# Editing a minibinder against an ATP-binding cassette domain-containing protein

The target was an ATP-binding cassette domain-containing protein from an uncultured Campylobacter species.

Target sequence: MDYYKQIMEWAASVQRIYEFISRMDGESANLRACVKQSDENSARCEGLSVFTPAGEPLIEDLRFELAPAQFIMLRGKSGAGKSTALRYAAGLWRYGCGEISLPRTGVMFVPQKPYLAPLSLKELIAYPQPPRADDAEFLEILRSVGLEKFARMLNSRADYVKILSGGEAQRLSFARIHYHKPSFVFADEITSALDPGSARELLLGLRADLPRLGMLAIVHQNGLEDIFERTIEL

Starting minibinder: SPEKEEERRAALRLLVEEFEEPAKEYEEFEGKKLDADEFANFIIRFMRRVFGVNMPEKLKKELREVTKEYMAEQ

Modelled complex:
Amino acid sequence: MDYYKQIMEWAASVQRIYEFISRMDGESANLRACVKQSDENSARCEGLSVFTPAGEPLIEDLRFELAPAQFIMLRGKSGAGKSTALRYAAGLWRYGCGEISLPRTGVMFVPQKPYLAPLSLKELIAYPQPPRADDAEFLEILRSVGLEKFARMLNSRADYVKILSGGEAQRLSFARIHYHKPSFVFADEITSALDPGSARELLLGLRADLPRLGMLAIVHQNGLEDIFERTIEL
Amino acid sequence: SPEKEEERRAALRLLVEEFEEPAKEYEEFEGKKLDADEFANFIIRFMRRVFGVNMPEKLKKELREVTKEYMAEQ
Repeated sequence: MDYYKQIMEWAASVQRIYEFISRMDGESANLRACVKQSDENSARCEGLSVFTPAGEPLIEDLRFELAPAQFIMLRGKSGAGKSTALRYAAGLWRYGCGEISLPRTGVMFVPQKPYLAPLSLKELIAYPQPPRADDAEFLEILRSVGLEKFARMLNSRADYVKILSGGEAQRLSFARIHYHKPSFVFADEITSALDPGSARELLLGLRADLPRLGMLAIVHQNGLEDIFERTIEL
Repeated sequence: SPEKEEERRAALRLLVEEFEEPAKEYEEFEGKKLDADEFANFIIRFMRRVFGVNMPEKLKKELREVTKEYMAEQ
């Protein structure tokens, strides 16, 4: 969760150092701004390009605007480029350029395979924060995403990589969204291990619980298109 | 001036330090270690691609020298 701050602070430090060097030579530095925080209620991207660390282009000139309550599907042939673009938009990838305006709080990236440190389910849902809600709230969240069979393990630390199926791990990602209540989610194929009916129920459940939630999601499954207001093709 | 030259080199050293972590990420991605010339070239390419900056040739030369010195101390 601190990667966003670390990347932003790093970029700002590089910018300050290079501006200092340029001023010593009597020149102005024209470094591109990468990410801006704003008071706006939308997430905007104006011509995003992302690269591998080696500098090879993965996506060029991606544009989107994600408003509150809006679900947008991201599709196309770019392979890893779509996932990397979402990470850049969420402030988790440093190898990109283009202006991104993000709200000051409430942006969450959700990967296809969640990180399952050997913690309790309660701790995994609340990560990176300490769990602050009553057990009853966590149990209701588990029930709401179809994980009620794990209710007895709420406080048990275990190797959930070995215990949860792929679909159950993805349901846990939905539990995290319900708990953290973000304004915007950038989601990377978070229903790929679920049957279409289950995926639909989970996505509609998010809309019901979080009516102002905006989501930009990579979805390759068919049959979910009507849940999304728009599709961006790459 | 000698004082201005020292300040520029100190600032370039700070720039190299800021790129240690990105360089480690690159090394992991490529499966190889960077030597000093490769590290400096990585910084130059990164500044161009990410920040849109084409460093003047004189500054690139100084950066290569500073990077080599930095790595020799590590």

All structures and changes in binding described here come from prediction, with nothing measured.

## Round 1: A11P/R49K

The binder's A11, in helix 1, rested against target F20 and I21. Its R49, in helix 2, touched target F51 and hydrogen-bonded to R32 and G55.

The pair was predicted to be harmless but no real gain, so the starting design remained the running best. Proline kept alanine's contacts and lysine kept both hydrogen bonds, which may explain the tolerance, although K49 lost touch with target F51 and binder K4 stopped packing against target M24.

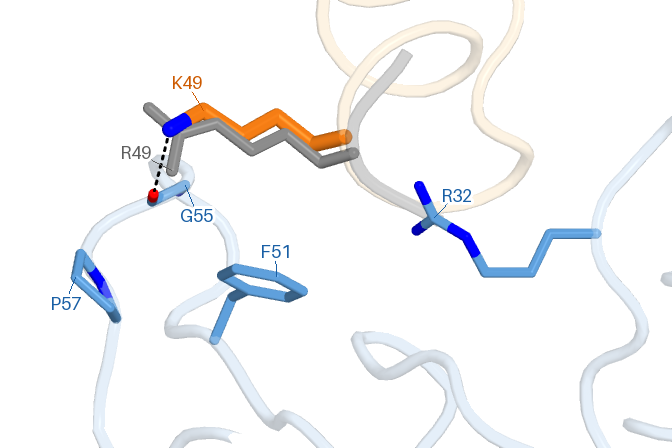
R49K beside target R32, F51 and G55, with the old side chain in gray, the new one in orange and target residues in blue. These views use one predicted model apiece and draw its polar contacts as dashes; the discussion ignores those that don't recur across predictions.

## Round 2: E30L/V50I

Binder E30, in helix 1, only grazed target A54, while V50, in helix 2, leaned on target Y95.

This variant was superior by the score and became the running best. L30 made no lasting contact, but I50 reached target F51 and G96 as well as Y95. Isoleucine's extra carbon plausibly filled space beside the aromatic rings, though neither swap was tested alone.

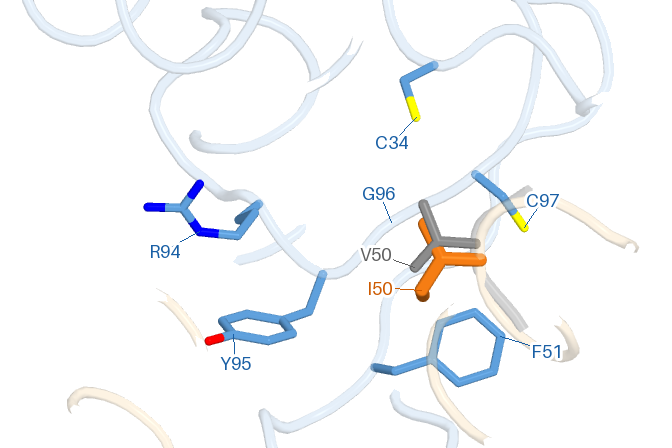
V50I among target F51, Y95 and G96.

## Round 3: E7K/Y26F/F29Q/R45H

Binder E7 brushed target F20 and M24. Y26 and F29 covered the target's T52–A54 loop, and R45 hydrogen-bonded to the backbone of A54.

By the model, the result was far less likely to bind, and it was dropped. It had no reliable pose to inspect. Replacing a phenyl ring with polar glutamine may have uncovered target P53, and histidine may have been too short for arginine's bond.

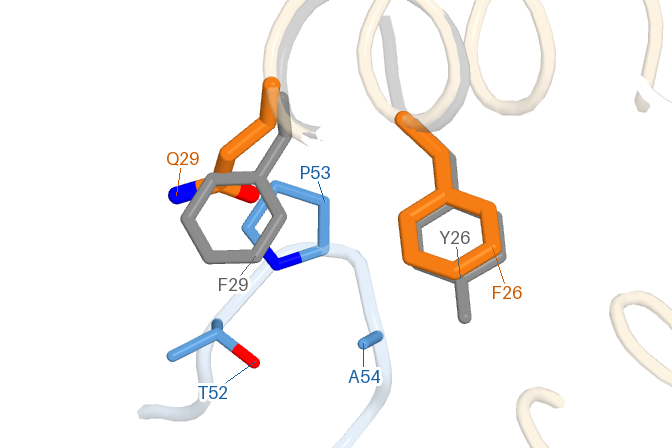
F29Q and Y26F next to target T52, P53 and A54.

## Round 4: R8Q/L15K/E18D/F19R

These swaps all lay in binder helix 1. R8 formed a salt bridge with target D25, L15 touched I17, E18 hydrogen-bonded to W10 and S13, and F19 sat against W10 and V14.

The set was predicted to be very harmful and was discarded. The model could not place the binder with confidence. One likely problem was putting charged lysine and arginine against a greasy face of the target helix.

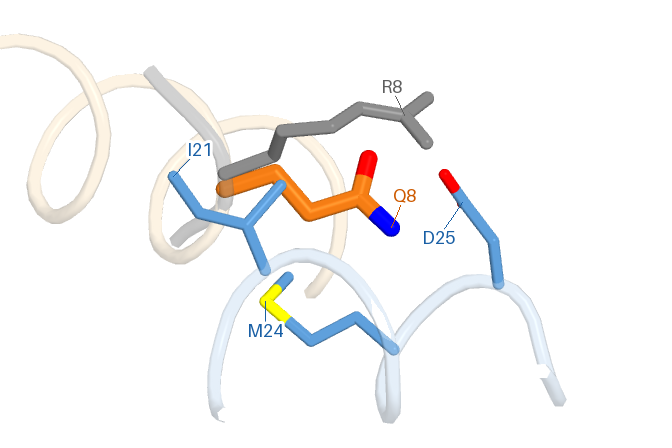
R8Q near target I21, M24 and D25, with the variant laid onto the earlier design's pose.

## Round 5: E25N/F46Q

Binder E25 made a salt bridge with target R94 and a hydrogen bond to Y95. F46, in helix 2, lay against target W10, R94 and Y95.

The variant was far inferior by the score, leaving the running best unchanged. No dependable complex emerged. Asparagine is shorter than glutamate and uncharged, so a lost salt bridge is a plausible cause, but this round could not separate the swaps.

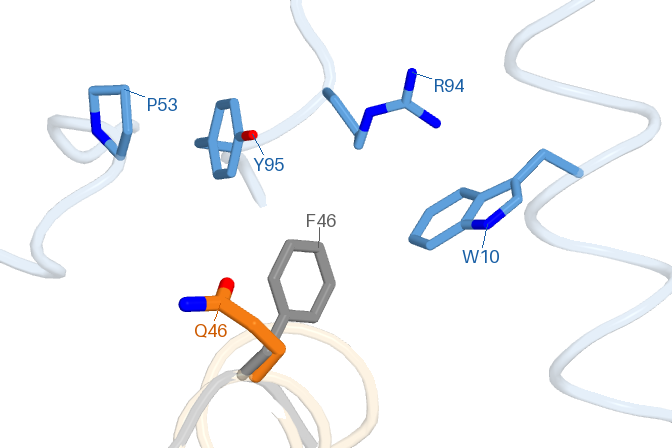
F46Q beside target W10, R94 and Y95, overlaid on the earlier design's pose.

## Round 6: L14G/R49W

Binder L14 packed against target I17, and R49 hydrogen-bonded to R32 and G55.

The model rated this design less likely to bind, and it was set aside. G14 scarcely reached I17. W49 lay against target F51 and G55 but lost the G55 hydrogen bond, and binder R45 lost its bond to A54. Those losses, along with glycine's tendency to loosen helices, may have outweighed the new packing.

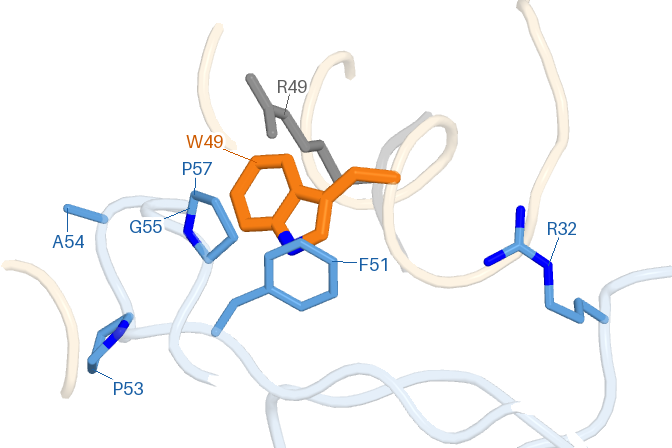
R49W near target R32, F51 and G55.

## Round 7: L14M/E18I

Binder L14 again started on target I17. One helical turn along, E18 touched target V14 and hydrogen-bonded to W10 and S13.

Together the swaps were predicted to be severely harmful, and neither was kept. The binder's placement became uncertain. Methionine resembles leucine, whereas isoleucine's side chain cannot hydrogen-bond to S13, making E18I the likelier suspect.

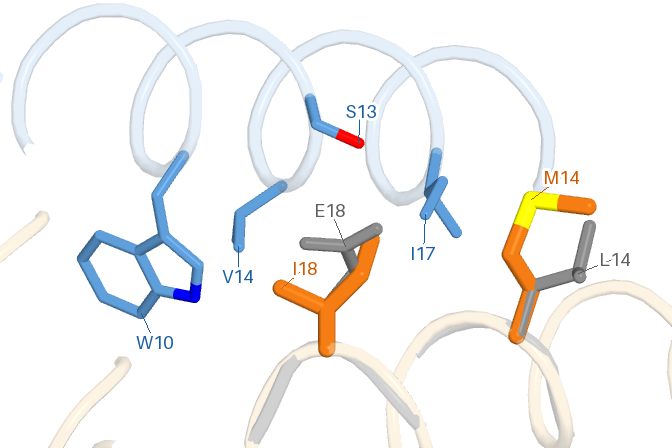
E18I and L14M along target W10, S13, V14 and I17, shown on the earlier design's pose.

## Round 8: R8Q/F46Q

Binder R8 touched target I21 and M24 and paired with the charge of D25. F46 sat against target W10, R94 and Y95.

This combination was predicted to be helpful and took over as the running best. Q8 stayed on M24 and hydrogen-bonded to D25. Q46 kept Y95 and added a hydrogen bond to the backbone of target P53. Nearby, binder R45 engaged P53 and A54, and F42 met Y95, while I50 lost G96.

Glutamine's amide may suit a spot where the target's backbone is available for bonding. Both swaps had appeared in poorly rated variants, which suggests their companions, such as E25N, caused the earlier trouble.

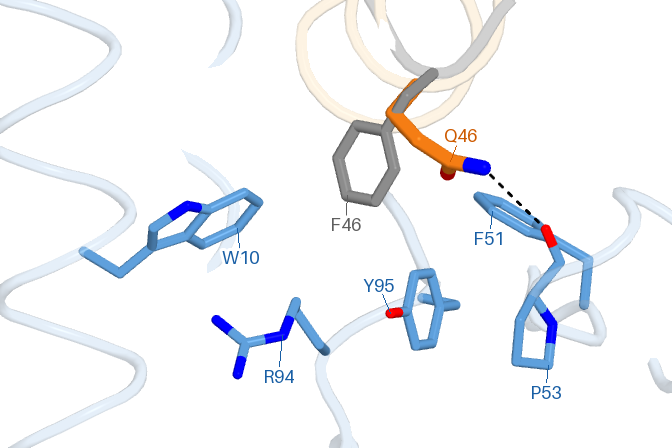
F46Q among target W10, P53, R94 and Y95.

## Round 9: E18W/P22L/Q46W/I50L

Binder E18 hydrogen-bonded to target W10 and S13, and P22 nestled against W10 and R94, its backbone bonding to Y95. Q46 bonded to target P53, and I50 touched target F51 and Y95.

The design was much less likely to bind, by the model, and went no further. Without a trustworthy pose the cause is uncertain, but the bulky replacements may have crowded the area around target W10 and Y95.

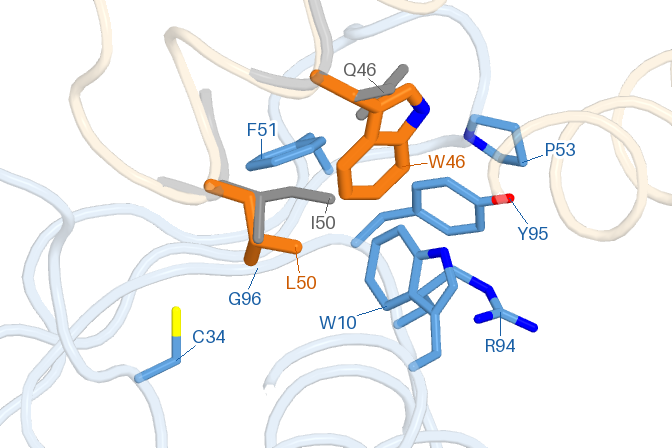
Q46W and I50L near target W10, F51, P53 and Y95, placed on the earlier design's pose.

## Round 10: E7Y/F29I/R48Q/G52P

Binder E7 touched target M24, and F29 covered T52 through A54. R48 bonded through its backbone to target R32, which G52, in the loop after helix 2, only skimmed.

By the score this set was far inferior, and the running best stood. The model found no convincing arrangement. Proline may have distorted a turn that suited flexible glycine, and isoleucine lacks a flat ring to lay over target P53.

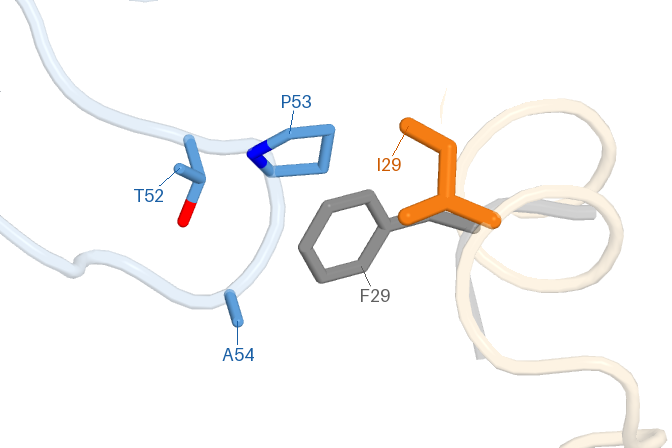
F29I by target T52, P53 and A54, superimposed on the earlier design's pose.

## Round 11: E25D/R49D/I50T/L59I

Binder E25 held target R94 and bonded to Y3 and Y95. R49 bonded to target R32 and G55, I50 touched target F51 and Y95, and L59, in helix 3, met Y18 and I21.

These swaps were predicted to be strongly harmful and were not carried forward. No pose was well supported. Aspartate may have been too short at positions 25 and 49, and polar threonine a poor match for the aromatic rings.

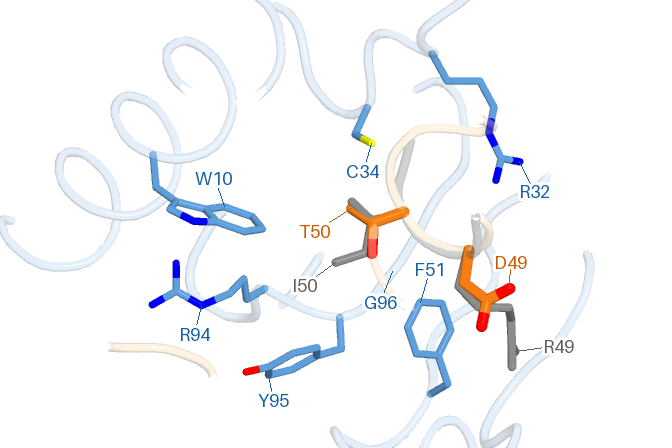
I50T and R49D near target R32, F51 and Y95, mapped onto the earlier design's pose.

## Round 12: Q46F/I50V

Both swaps restored starting residues. Binder Q46 had been bonding to target P53, and I50 packing against target F51 and Y95.

The model judged the variant far less likely to bind, so Q46 and I50 stayed. It gave no credible complex. Losing the amide bond and the extra packing together may have mattered, but contacts do not explain so large a drop, since the starting design docked with F46 and V50.

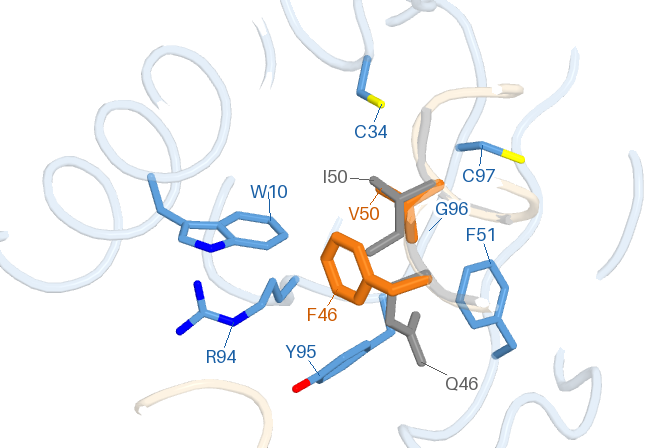
I50V and Q46F around target W10, F51 and Y95, drawn on the earlier design's pose.

## Round 13: F51N/L59F

The binder's own F51 was surrounded by target W10, A11, V14, Q15 and L31, and shared a backbone hydrogen bond with R32. Binder L59 lay against target Y18 and I21.

The pair proved greatly inferior by the score and was abandoned. The docking was unresolved. Small, polar asparagine probably left a largely hydrophobic pocket unfilled, though the bigger ring at 59 could also have contributed.

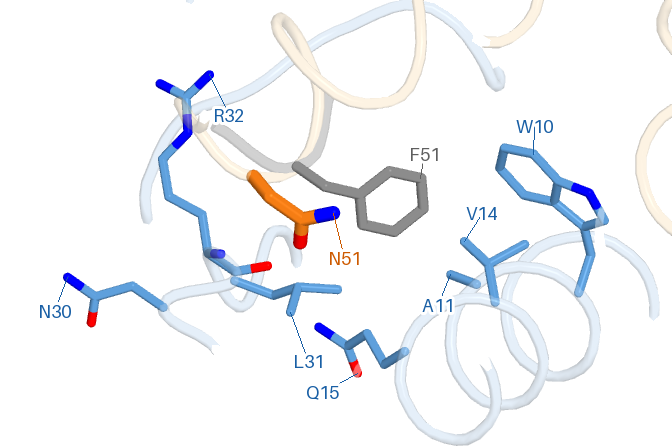
F51N amid target W10, A11, V14, Q15 and L31, set on the earlier design's pose.

## Round 14: E7Q/Q8R/R9K/N41D

Binder E7 and Q8 both touched target M24, and Q8 hydrogen-bonded to D25. Neither R9 nor N41 had a steady partner on the target.

By the model, this design was more likely to bind, and it became the running best. Q7 stayed on M24, R8 regained its salt bridge with D25, and K9 and D41 remained out of contact. Binder E18 lost target I17, E25 lost Y3, and F42 lost Y95. Restoring a positive charge and removing a negative one near acidic D25 may have helped, but no swap was isolated.

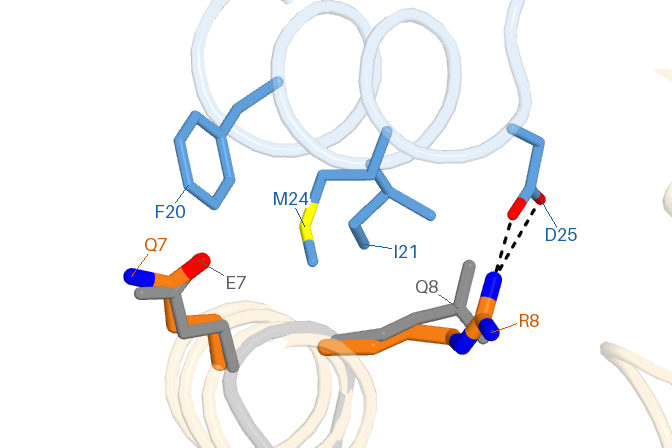
Q8R and E7Q facing target M24 and D25.

## Round 15: K4V/E18Q/F29Q/L59F

Binder K4 touched target M24 and bonded to its backbone. E18 lay along target W10, S13 and V14, F29 covered T52 through A54, and L59 met Y18 and I21.

The combination was predicted to be highly harmful and was rejected. Its position on the target could not be pinned down. F29Q and L59F had each appeared in an earlier steep decline, so lost cover on P53 or crowding near Y18 are candidate causes.

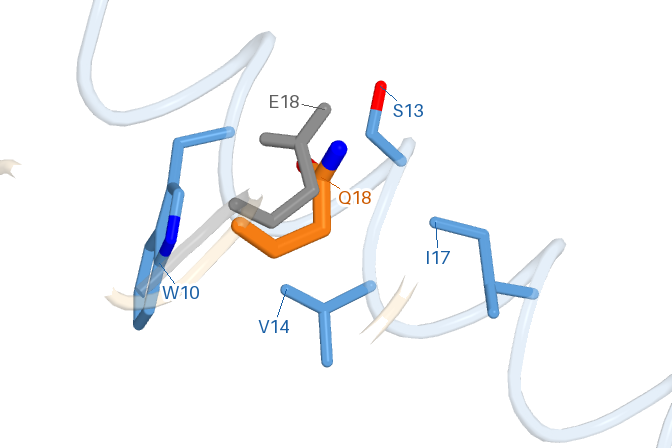
E18Q beside target W10, S13, V14 and I17, aligned to the earlier design's pose.

## The final design

The overall best came from round 14 and differed from the start by E7Q/R9K/E30L/N41D/F46Q/V50I. It was far superior to the start by the score, with a confidently predicted interface.

Final minibinder: SPEKEEQRKAALRLLVEEFEEPAKEYEEFLGKKLDADEFADFIIRQMRRIFGVNMPEKLKKELREVTKEYMAEQ

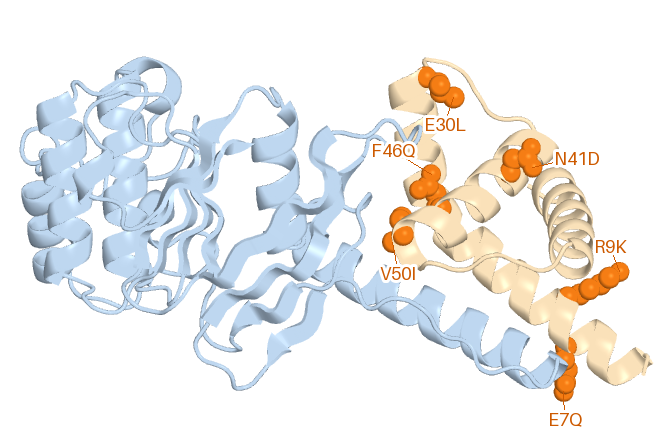
The final complex, with the target in pale blue, the binder in pale orange and side chains that differ from the start as orange spheres.

## What this target wants

The predictions favor hydrophobic cover along the target helix from W10 to M24. Binder L12, L14, L15, F19, M47 and L59 supplied much of it, with binder F51 filling the pocket beside target L31. Near target Y95, they favor isoleucine at binder position 50 and glutamine at 46, where an amide can reach the backbone of P53. An aromatic F29 appears to suit the top of that same loop.

Around this core, the favored designs kept long polar side chains: E25 for target R94, arginine or glutamine at 8 for target D25, and arginine or lysine at 49 for the backbone around G55. Every variant that replaced binder E18 fared badly, though it was never changed alone.

The predictions argue against charges on the hydrophobic face, shorter residues at 25, glycine at 14, a small polar residue at binder position 51, and added bulk at 18 or 59. Since every round combined swaps, these are inferences about individual positions.